Biochemist: How does a binder grip a mostly helical surface where aromatic rings lie among charged and polar groups, which are costly to take out of water? Our target is a DUF5783 family protein from Halocatena, and our binder is a nanobody.

Target: MTEFDPERFEDKYVHYFPELQEAYKRAFETMNEQYDSQLIHAIDQQVLNESEPFYDDGFTIELPEDPTERVSGVVVSDDKVDRVLDRYVTELRRELAAVFDLEPTEDQHEK

Starting nanobody: EVQLVESGGGLVQAGGSLRLSCVASGITSSVLNMAWYRQPPGNERDWVATIFKGYTSYADSVKGRFTVSRDNAKNTLYLQMNSLEPEDTATYYCWDEYRSIWGQGTLVTVSS

Computed backbone of the complex, before any changes:
Amino acid sequence: MTEFDPERFEDKYVHYFPELQEAYKRAFETMNEQYDSQLIHAIDQQVLNESEPFYDDGFTIELPEDPTERVSGVVVSDDKVDRVLDRYVTELRRELAAVFDLEPTEDQHEK
Amino acid sequence: EVQLVESGGGLVQAGGSLRLSCVASGITSSVLNMAWYRQPPGNERDWVATIFKGYTSYADSVKGRFTVSRDNAKNTLYLQMNSLEPEDTATYYCWDEYRSIWGQGTLVTVSS
């Protein structure tokens, strides 16, 4: 059982590197099963490559500037890229909570 | 199916440099979560370096001498090896964490 300490997460790559790798892997696999594989790989390579997770009473994902505009090499609208990116980020937050056995954030709940 | 192919190994004198490449092939490929390992003759595979998104990490024995980088457009992972020592002699492998697969390896021999 992985023990989660929010203070250790400030140096997350030292303390939680395997957990971060697993969470990103699980999010990728889930999205890749549900959406077009070329789009998911593009988002992963062109946006999430420069993402950073933080924890403050829940996980958040910091994205690079203009994340939707970074996605190239796929034939889809910007609106679709934006929607799929939002879903991917939500899934990543869920997988981060899961690898640490934490409850999902409010963004993980259907209303 | 995804394959990893390392290249750039060879014979080099101590103090020299080499740049290894690992090309990830397949319909959809990613080099965001990958590592380099090496296996000295007659020994187990040892971790050398990891790249995960923008984060890199190195074994103490190679810090300051080796640099991992990637070119996402080419799905290629690089290992720049400087100030090579005879102890760096090994077969070098890349490892894809997302798919849990190894490359075939490339031999680096550092002569004194």

Structural biologist: It has to cover the rings while leaving polar groups a partner or access to water. Every structure and outcome here is computed, not measured. Numbering is sequential along each chain, with no antibody scheme.

Biochemist: What happens with Leu32His in the binder's CDR1 loop and Tyr55Leu in CDR2?

Structural biologist: Leu32 rests against target Asp44, Gln45 and Asn49, and Tyr55 against target Tyr13 and Phe17. The candidate ranks lower, so the starting design remains the current lead. No reliable pose emerges to explain why.

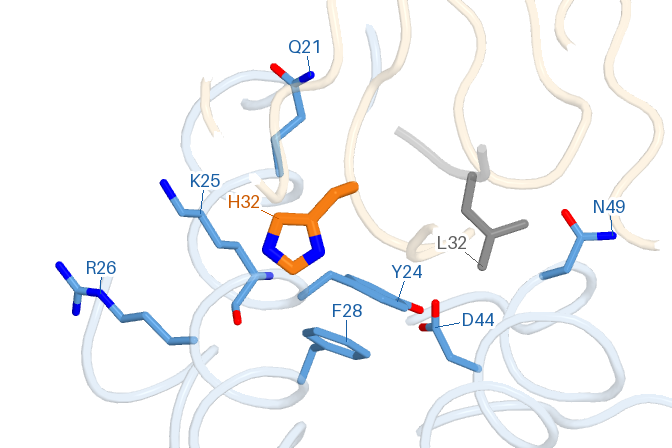
Leu32His is overlaid on the earlier pose near target Asp44 and Asn49, with the old side chain gray, the new orange and target residues blue. The close-ups each come from a single predicted structure, whose polar contacts are dashed; some don't hold up in repeat predictions, and the text doesn't count them.

Biochemist: And Leu32Asn with Arg99Leu in CDR3?

Structural biologist: Leu32 has those same polar neighbors, while Arg99 hydrogen-bonds to target His41. The modelled interaction gets much stronger, making this the current lead. Asn32 hydrogen-bonds to target Asp44, Leu99 meets target Phe28, and binder Glu97 gains contact with target Lys25. Both replacements plausibly suit their surroundings, amide beside acid and hydrocarbon beside ring.

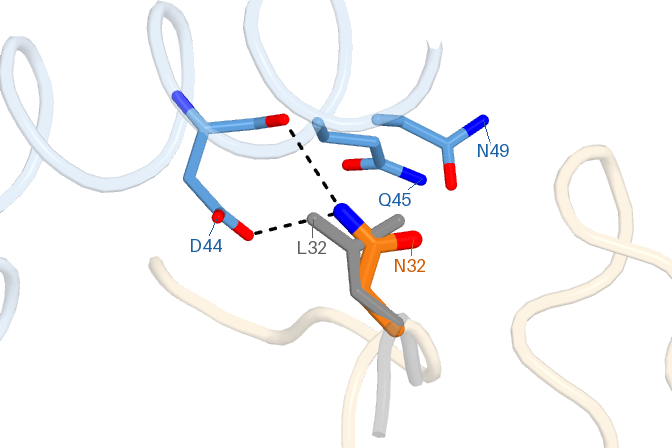
Leu32Asn appears with target Asp44, Gln45 and Asn49.

Biochemist: What about Thr28Ala and Tyr55Asp?

Structural biologist: Thr28, in CDR1, touches target Gln38 and His41, and Tyr55 spans target Tyr13 and Phe17. This ranks far lower. Ala28 keeps only a backbone hydrogen bond to His41, and Asp55 loses Phe17, suggesting that the smaller side chains cover too little.

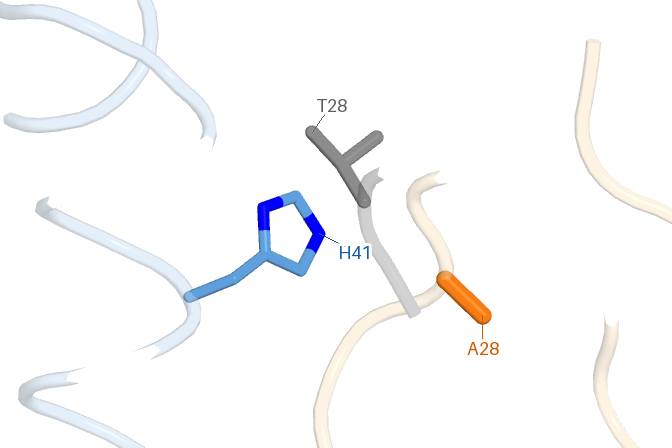
Thr28Ala is shown by target His41, with the old binder overlaid on the new pose.

Biochemist: How do Thr50Glu and Ser57Lys fare in CDR2?

Structural biologist: Both original residues lean on target Phe17. The ranking is essentially unchanged, and neither replacement is kept. Both new side chains still reach the ring, perhaps through their methylene groups.

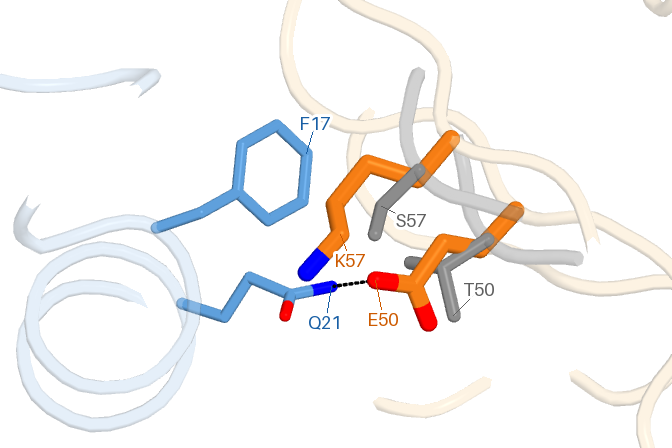
Thr50Glu and Ser57Lys appear with target Phe17 and Gln21.

Biochemist: Suppose CDR3 takes Glu97Asp and Tyr98Ile?

Structural biologist: Glu97 forms a salt bridge with target Lys25. Tyr98 contacts target Tyr24, Lys25 and Phe28 and hydrogen-bonds to Asp44. The modelled interaction gets weaker. Asp97 preserves the bridge, but Ile98 loses Tyr24 and Asp44, so a short branched chain may fill this space less well than a ring.

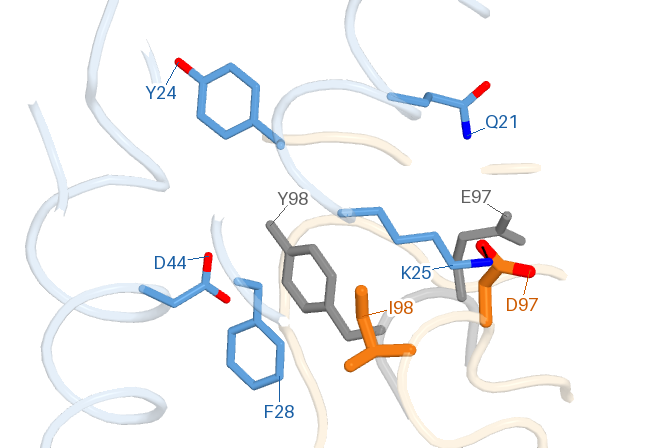
Tyr98Ile and Glu97Asp are drawn among target Tyr24, Lys25, Phe28 and Asp44.

Biochemist: What of Thr56Tyr with Ser100Val?

Structural biologist: Thr56 in CDR2 grazes target Phe17, and Ser100 in CDR3 grazes target Lys25. The pair ranks lower. Tyr56 finds no lasting partner, Val100 only brushes target Lys25 and Glu29, and binder Ile27 loses target Gln38. The added hydrophobic surface probably stays largely exposed.

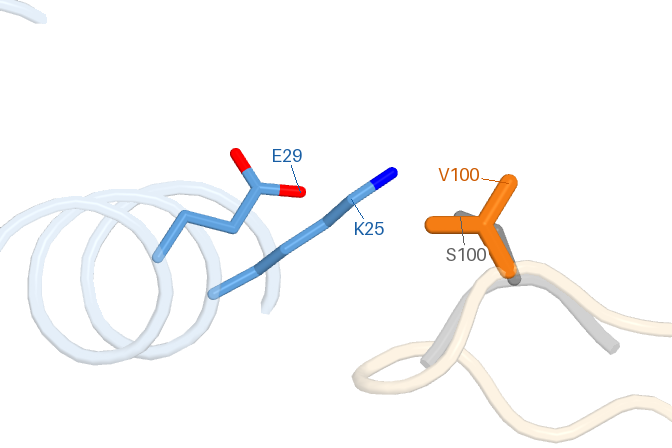
Ser100Val appears beside target Lys25 and Glu29.

Biochemist: And Thr28Phe, Ser30Asn and Lys53Arg together?

Structural biologist: Thr28 touches target Gln38 and His41, and Ser30 hydrogen-bonds to target Asp44. Lys53, in CDR2, contacts target Tyr24 and Asn49 and hydrogen-bonds to Tyr13 and the Ser51 backbone. This candidate ranks higher and becomes the current lead.

Binder Phe28 covers target Ser37, Gln38 and His41, and Asn30 meets target Gln45. Arg53 adds a salt bridge to target Glu52 and a hydrogen bond to the Leu48 backbone, as its broad guanidinium group can serve several partners. Together these gains seem to outweigh the hydrogen bonds lost at Asp44.

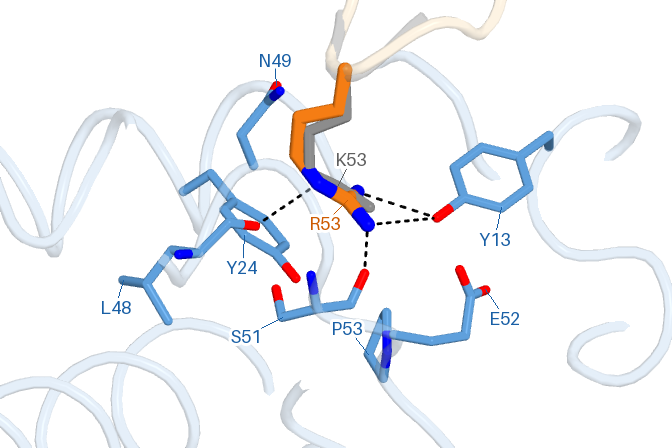
Lys53Arg is shown with target Tyr13, Tyr24, Leu48, Ser51 and Glu52.

Biochemist: Where do Ser57Arg and Tyr98Phe land?

Structural biologist: Ser57 touches target Phe17, and Tyr98 sits among target Tyr24, Lys25, Phe28 and Asp44. The candidate ranks about level with the current lead, which stays. Both new residues keep those contacts, hinting that the hydroxyl of Tyr98 is dispensable.

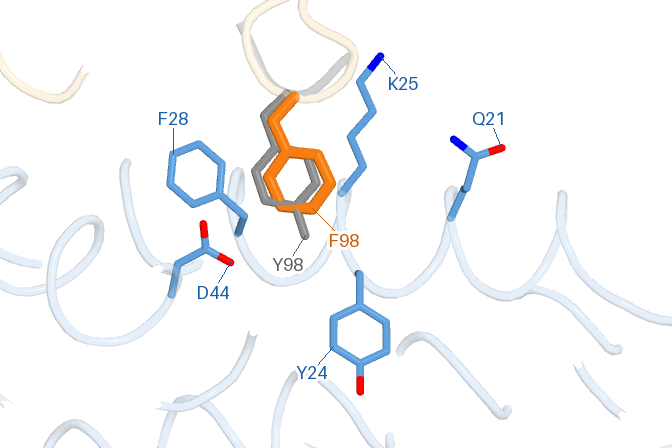
Tyr98Phe appears among target Tyr24, Lys25, Phe28 and Asp44.

Biochemist: What follows from Phe52Arg, Arg53Asp and Tyr98Gly?

Structural biologist: Phe52, in CDR2, lies against target Tyr13, Phe17, Leu20, Gln21 and Tyr24. Arg53 bridges to target Glu52, and Tyr98 has the neighbors just described. The modelled interaction gets much weaker, with no dependable pose. Removing both rings and placing an acid near Glu52 could each contribute.

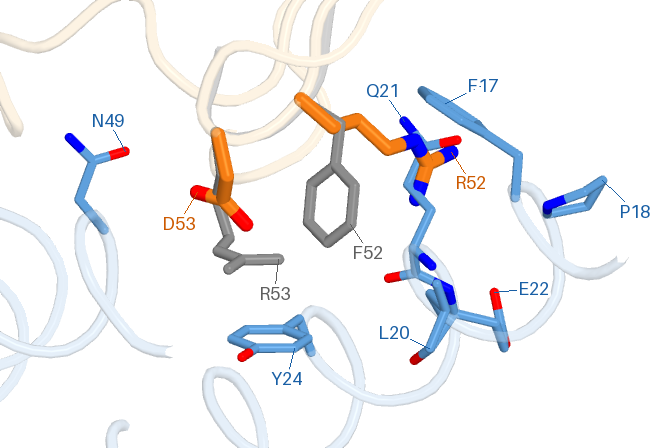
Arg53Asp and Phe52Arg are overlaid on the earlier pose near target Phe17, Leu20, Tyr24 and Asn49.

Biochemist: And from Phe52Asn, Tyr98Trp and Leu99Gly?

Structural biologist: The rings of Phe52 and Tyr98 both meet target Tyr24, while Leu99 now only skims target His41. This ranks far lower. The binder cannot be placed reliably, so lost hydrophobic contact and crowding by tryptophan are only guesses.

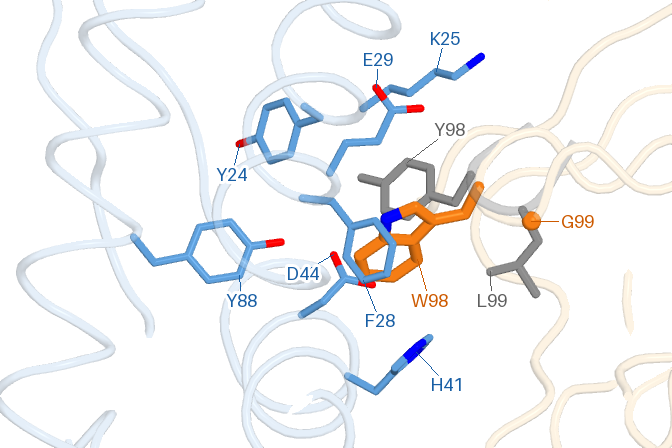
Tyr98Trp and Leu99Gly are overlaid on the earlier pose near target Tyr24, Phe28, His41 and Asp44.

Biochemist: How about Asn33Tyr with Thr56Arg?

Structural biologist: Asn33, in CDR1, has no stable target contact at this stage, and Thr56 grazes target Phe17. The candidate ranks much lower. Tyr33 hydrogen-bonds to target Asp44 and Arg56 finds no steady partner, while binder Phe28 and Asn30 lose their hold on target Gln45. The new ring may gain its bond by displacing the loop.

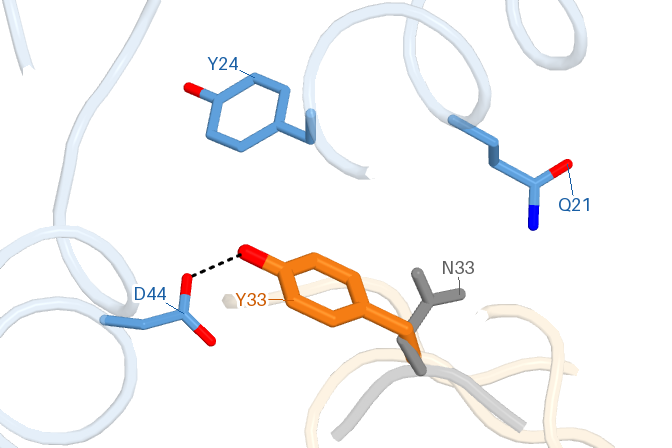
Asn33Tyr appears with target Gln21, Tyr24 and Asp44.

Biochemist: What do Ser57Asn and Glu97Ile do?

Structural biologist: Ser57 touches target Phe17. Glu97 contacts target Gln21 and bridges to Lys25, but also lies near the target's negatively charged Glu22. The modelled interaction gets stronger, and both replacements enter the current lead. Asn57 keeps Phe17, and Ile97 keeps a backbone hydrogen bond to Lys25. Relief of repulsion may repay the lost bridge, though Asn57 could also contribute.

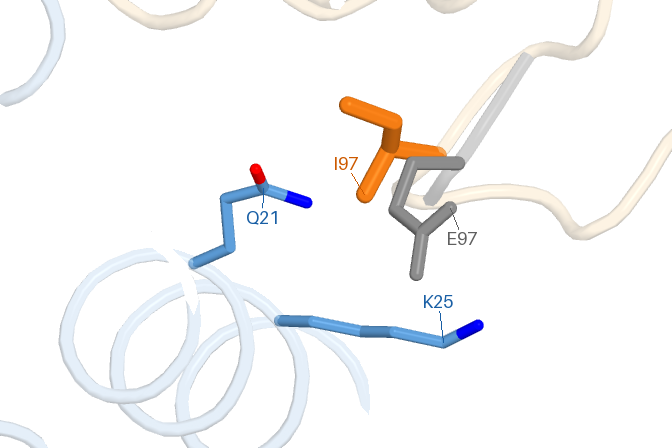
Glu97Ile is drawn beside target Gln21 and Lys25.

Biochemist: And Tyr55Leu with Ser100Glu?

Structural biologist: Tyr55 lies on target Tyr13 and Phe17, and Ser100 now hydrogen-bonds to target Lys25. This ranks lower. Leu55 still touches both rings. Glu100 bridges to Lys25 but approaches target Glu29, and binder Ile97 loses its backbone bond. Repulsion or poorer packing without the tyrosine ring could be responsible.

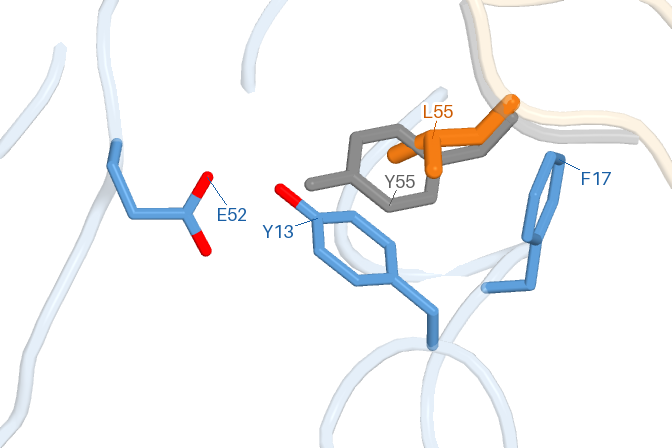
Tyr55Leu appears with target Tyr13, Phe17 and Glu52.

Biochemist: What if Phe52Leu accompanies Tyr98Phe?

Structural biologist: Phe52 currently contacts target Phe17, Leu20, Gln21 and Tyr24, and Tyr98 contacts target Tyr24, Lys25, Phe28 and Asp44. The pair ranks higher and takes over as the current lead. Leu52 gives up Tyr24, Phe98 keeps those neighbors, and binder Ile97 settles against target Gln21 and Lys25. Slightly smaller hydrophobic residues may let the loops seat better, although neither replacement is tested alone.

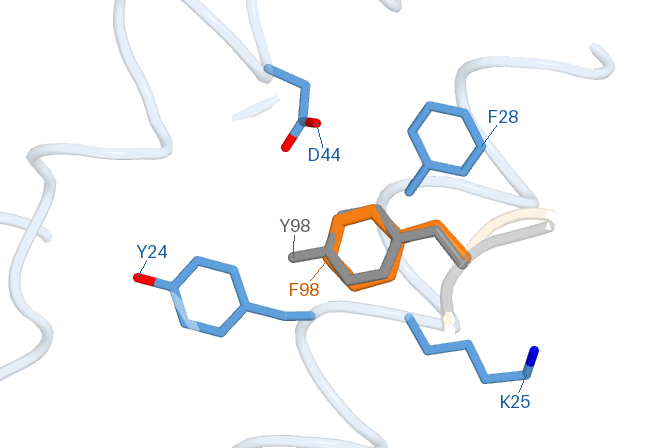
Tyr98Phe is shown against target Tyr24, Lys25, Phe28 and Asp44.

Biochemist: How do Asn57His and Ile97Asp compare?

Structural biologist: Asn57 rests on target Phe17, and Ile97 on target Gln21 and Lys25. The modelled interaction becomes far weaker. His57 keeps Phe17, and Asp97 gains a hydrogen bond to Gln21 and a salt bridge to Lys25, but binder Tyr55 loses Phe17. The new bonds may not cover that loss and the cost of stripping water from an acid.

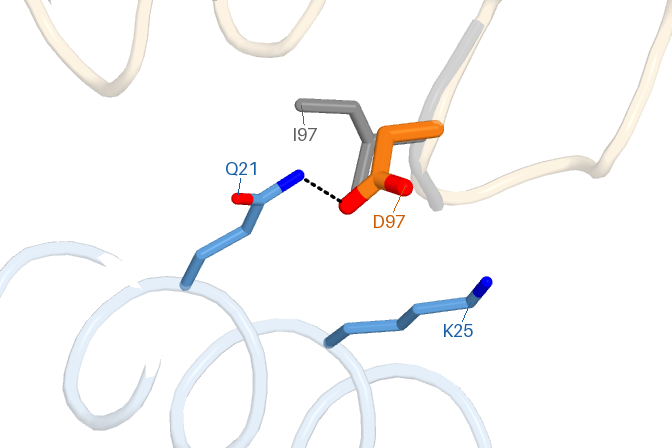
Ile97Asp appears beside target Gln21 and Lys25.

Biochemist: What about Asn32Tyr and Arg53Asn?

Structural biologist: Both original residues touch target Asn49, and Arg53 also engages target Tyr13, Tyr24, Ser51 and Glu52. The candidate ranks far lower. Tyr32 adds target Gln45, but Asn53 retains only Asn49, probably because it lacks arginine's reach and charge.

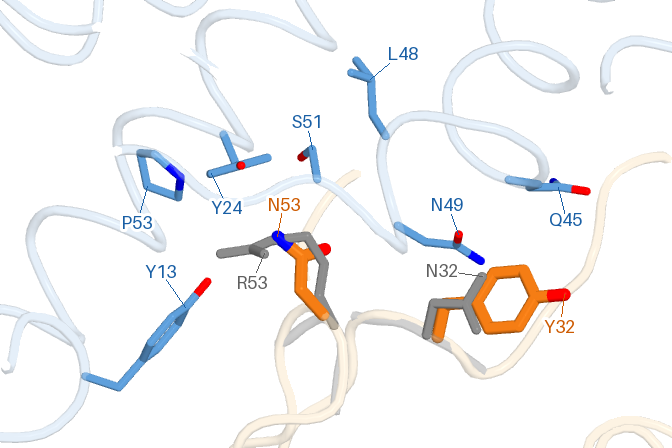
Arg53Asn and Asn32Tyr are drawn with target Tyr13, Tyr24, Gln45 and Asn49.

Biochemist: And Asn33Tyr combined with Tyr55Asp?

Structural biologist: Asn33 brushes target Asp44, while Tyr55 covers target Tyr13 and Phe17 and hydrogen-bonds to Glu52. The modelled interaction gets much weaker. There is no trustworthy pose to interpret, though each replacement also appears in an earlier candidate that ranks far lower.

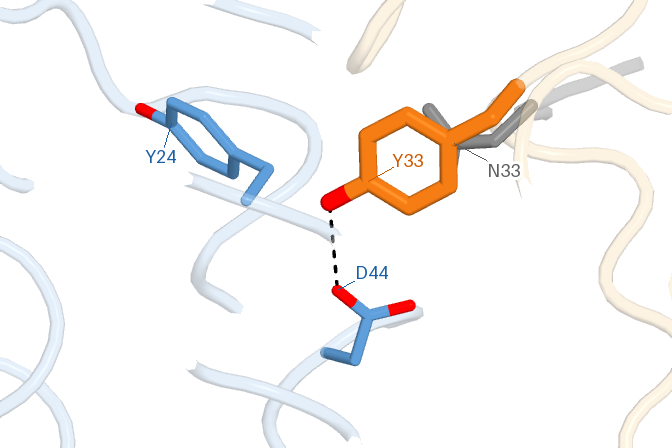
Asn33Tyr is shown near target Tyr24 and Asp44.

Biochemist: What happens with Asn57Phe and Phe98Met?

Structural biologist: Asn57 meets target Phe17, and Phe98 meets target Tyr24, Lys25, Phe28 and Asp44. This ranks much lower. Phe57 keeps its contact, while Met98 loses Asp44. A flexible chain may substitute poorly for a flat ring, though the bulk of Phe57 could matter too.

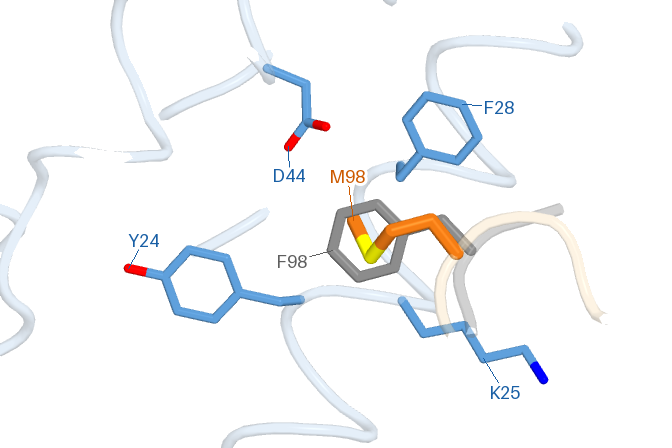
Phe98Met appears among target Tyr24, Lys25, Phe28 and Asp44.

Biochemist: Which design ranks highest overall?

Structural biologist: The current lead, which ranks far above the start and has a confidently predicted interface. It carries Thr28Phe, Ser30Asn, Leu32Asn, Phe52Leu, Lys53Arg, Ser57Asn, Glu97Ile, Tyr98Phe and Arg99Leu.

Its sequence: EVQLVESGGGLVQAGGSLRLSCVASGIFSNVNNMAWYRQPPGNERDWVATILRGYTNYADSVKGRFTVSRDNAKNTLYLQMNSLEPEDTATYYCWDIFLSIWGQGTLVTVSS

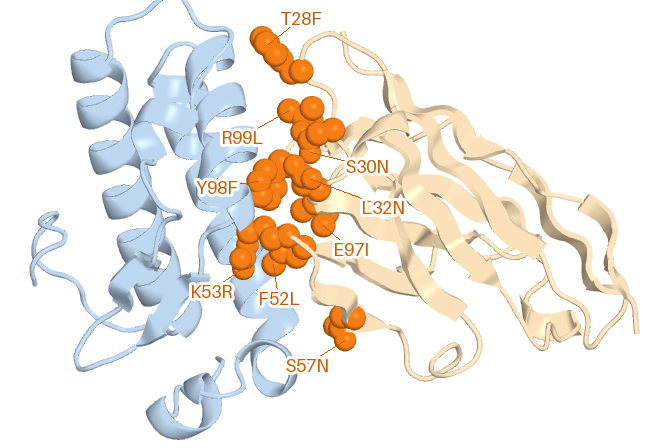
The whole final complex shows the target in pale blue and the binder in pale orange, with side chains that differ from the start as orange spheres.

Biochemist: So what does this target want from a binder?

Structural biologist: Because replacements come in groups, individual preferences are inferences. In CDR2, the predictions favor hydrophobic Leu52 and aromatic Tyr55 around target Phe17, with long, positive Arg53 reaching target Glu52 and the nearby backbone. In CDR3, they favor phenylalanine or tyrosine at 98 against target Tyr24 and Phe28, flanked by nonpolar Ile97 and Leu99. In CDR1, they favor a ring at 28 over target His41 and small amides at 30 and 32.

They disfavor bulk at binder positions 32, 33 and 56, acids at 53, 55, 97 and 100, polar residues at 52, and losing the ring at 55 or 98. An extra hydrogen bond or salt bridge is no guarantee of a stronger modelled interaction, especially when neighboring contacts are lost to make it.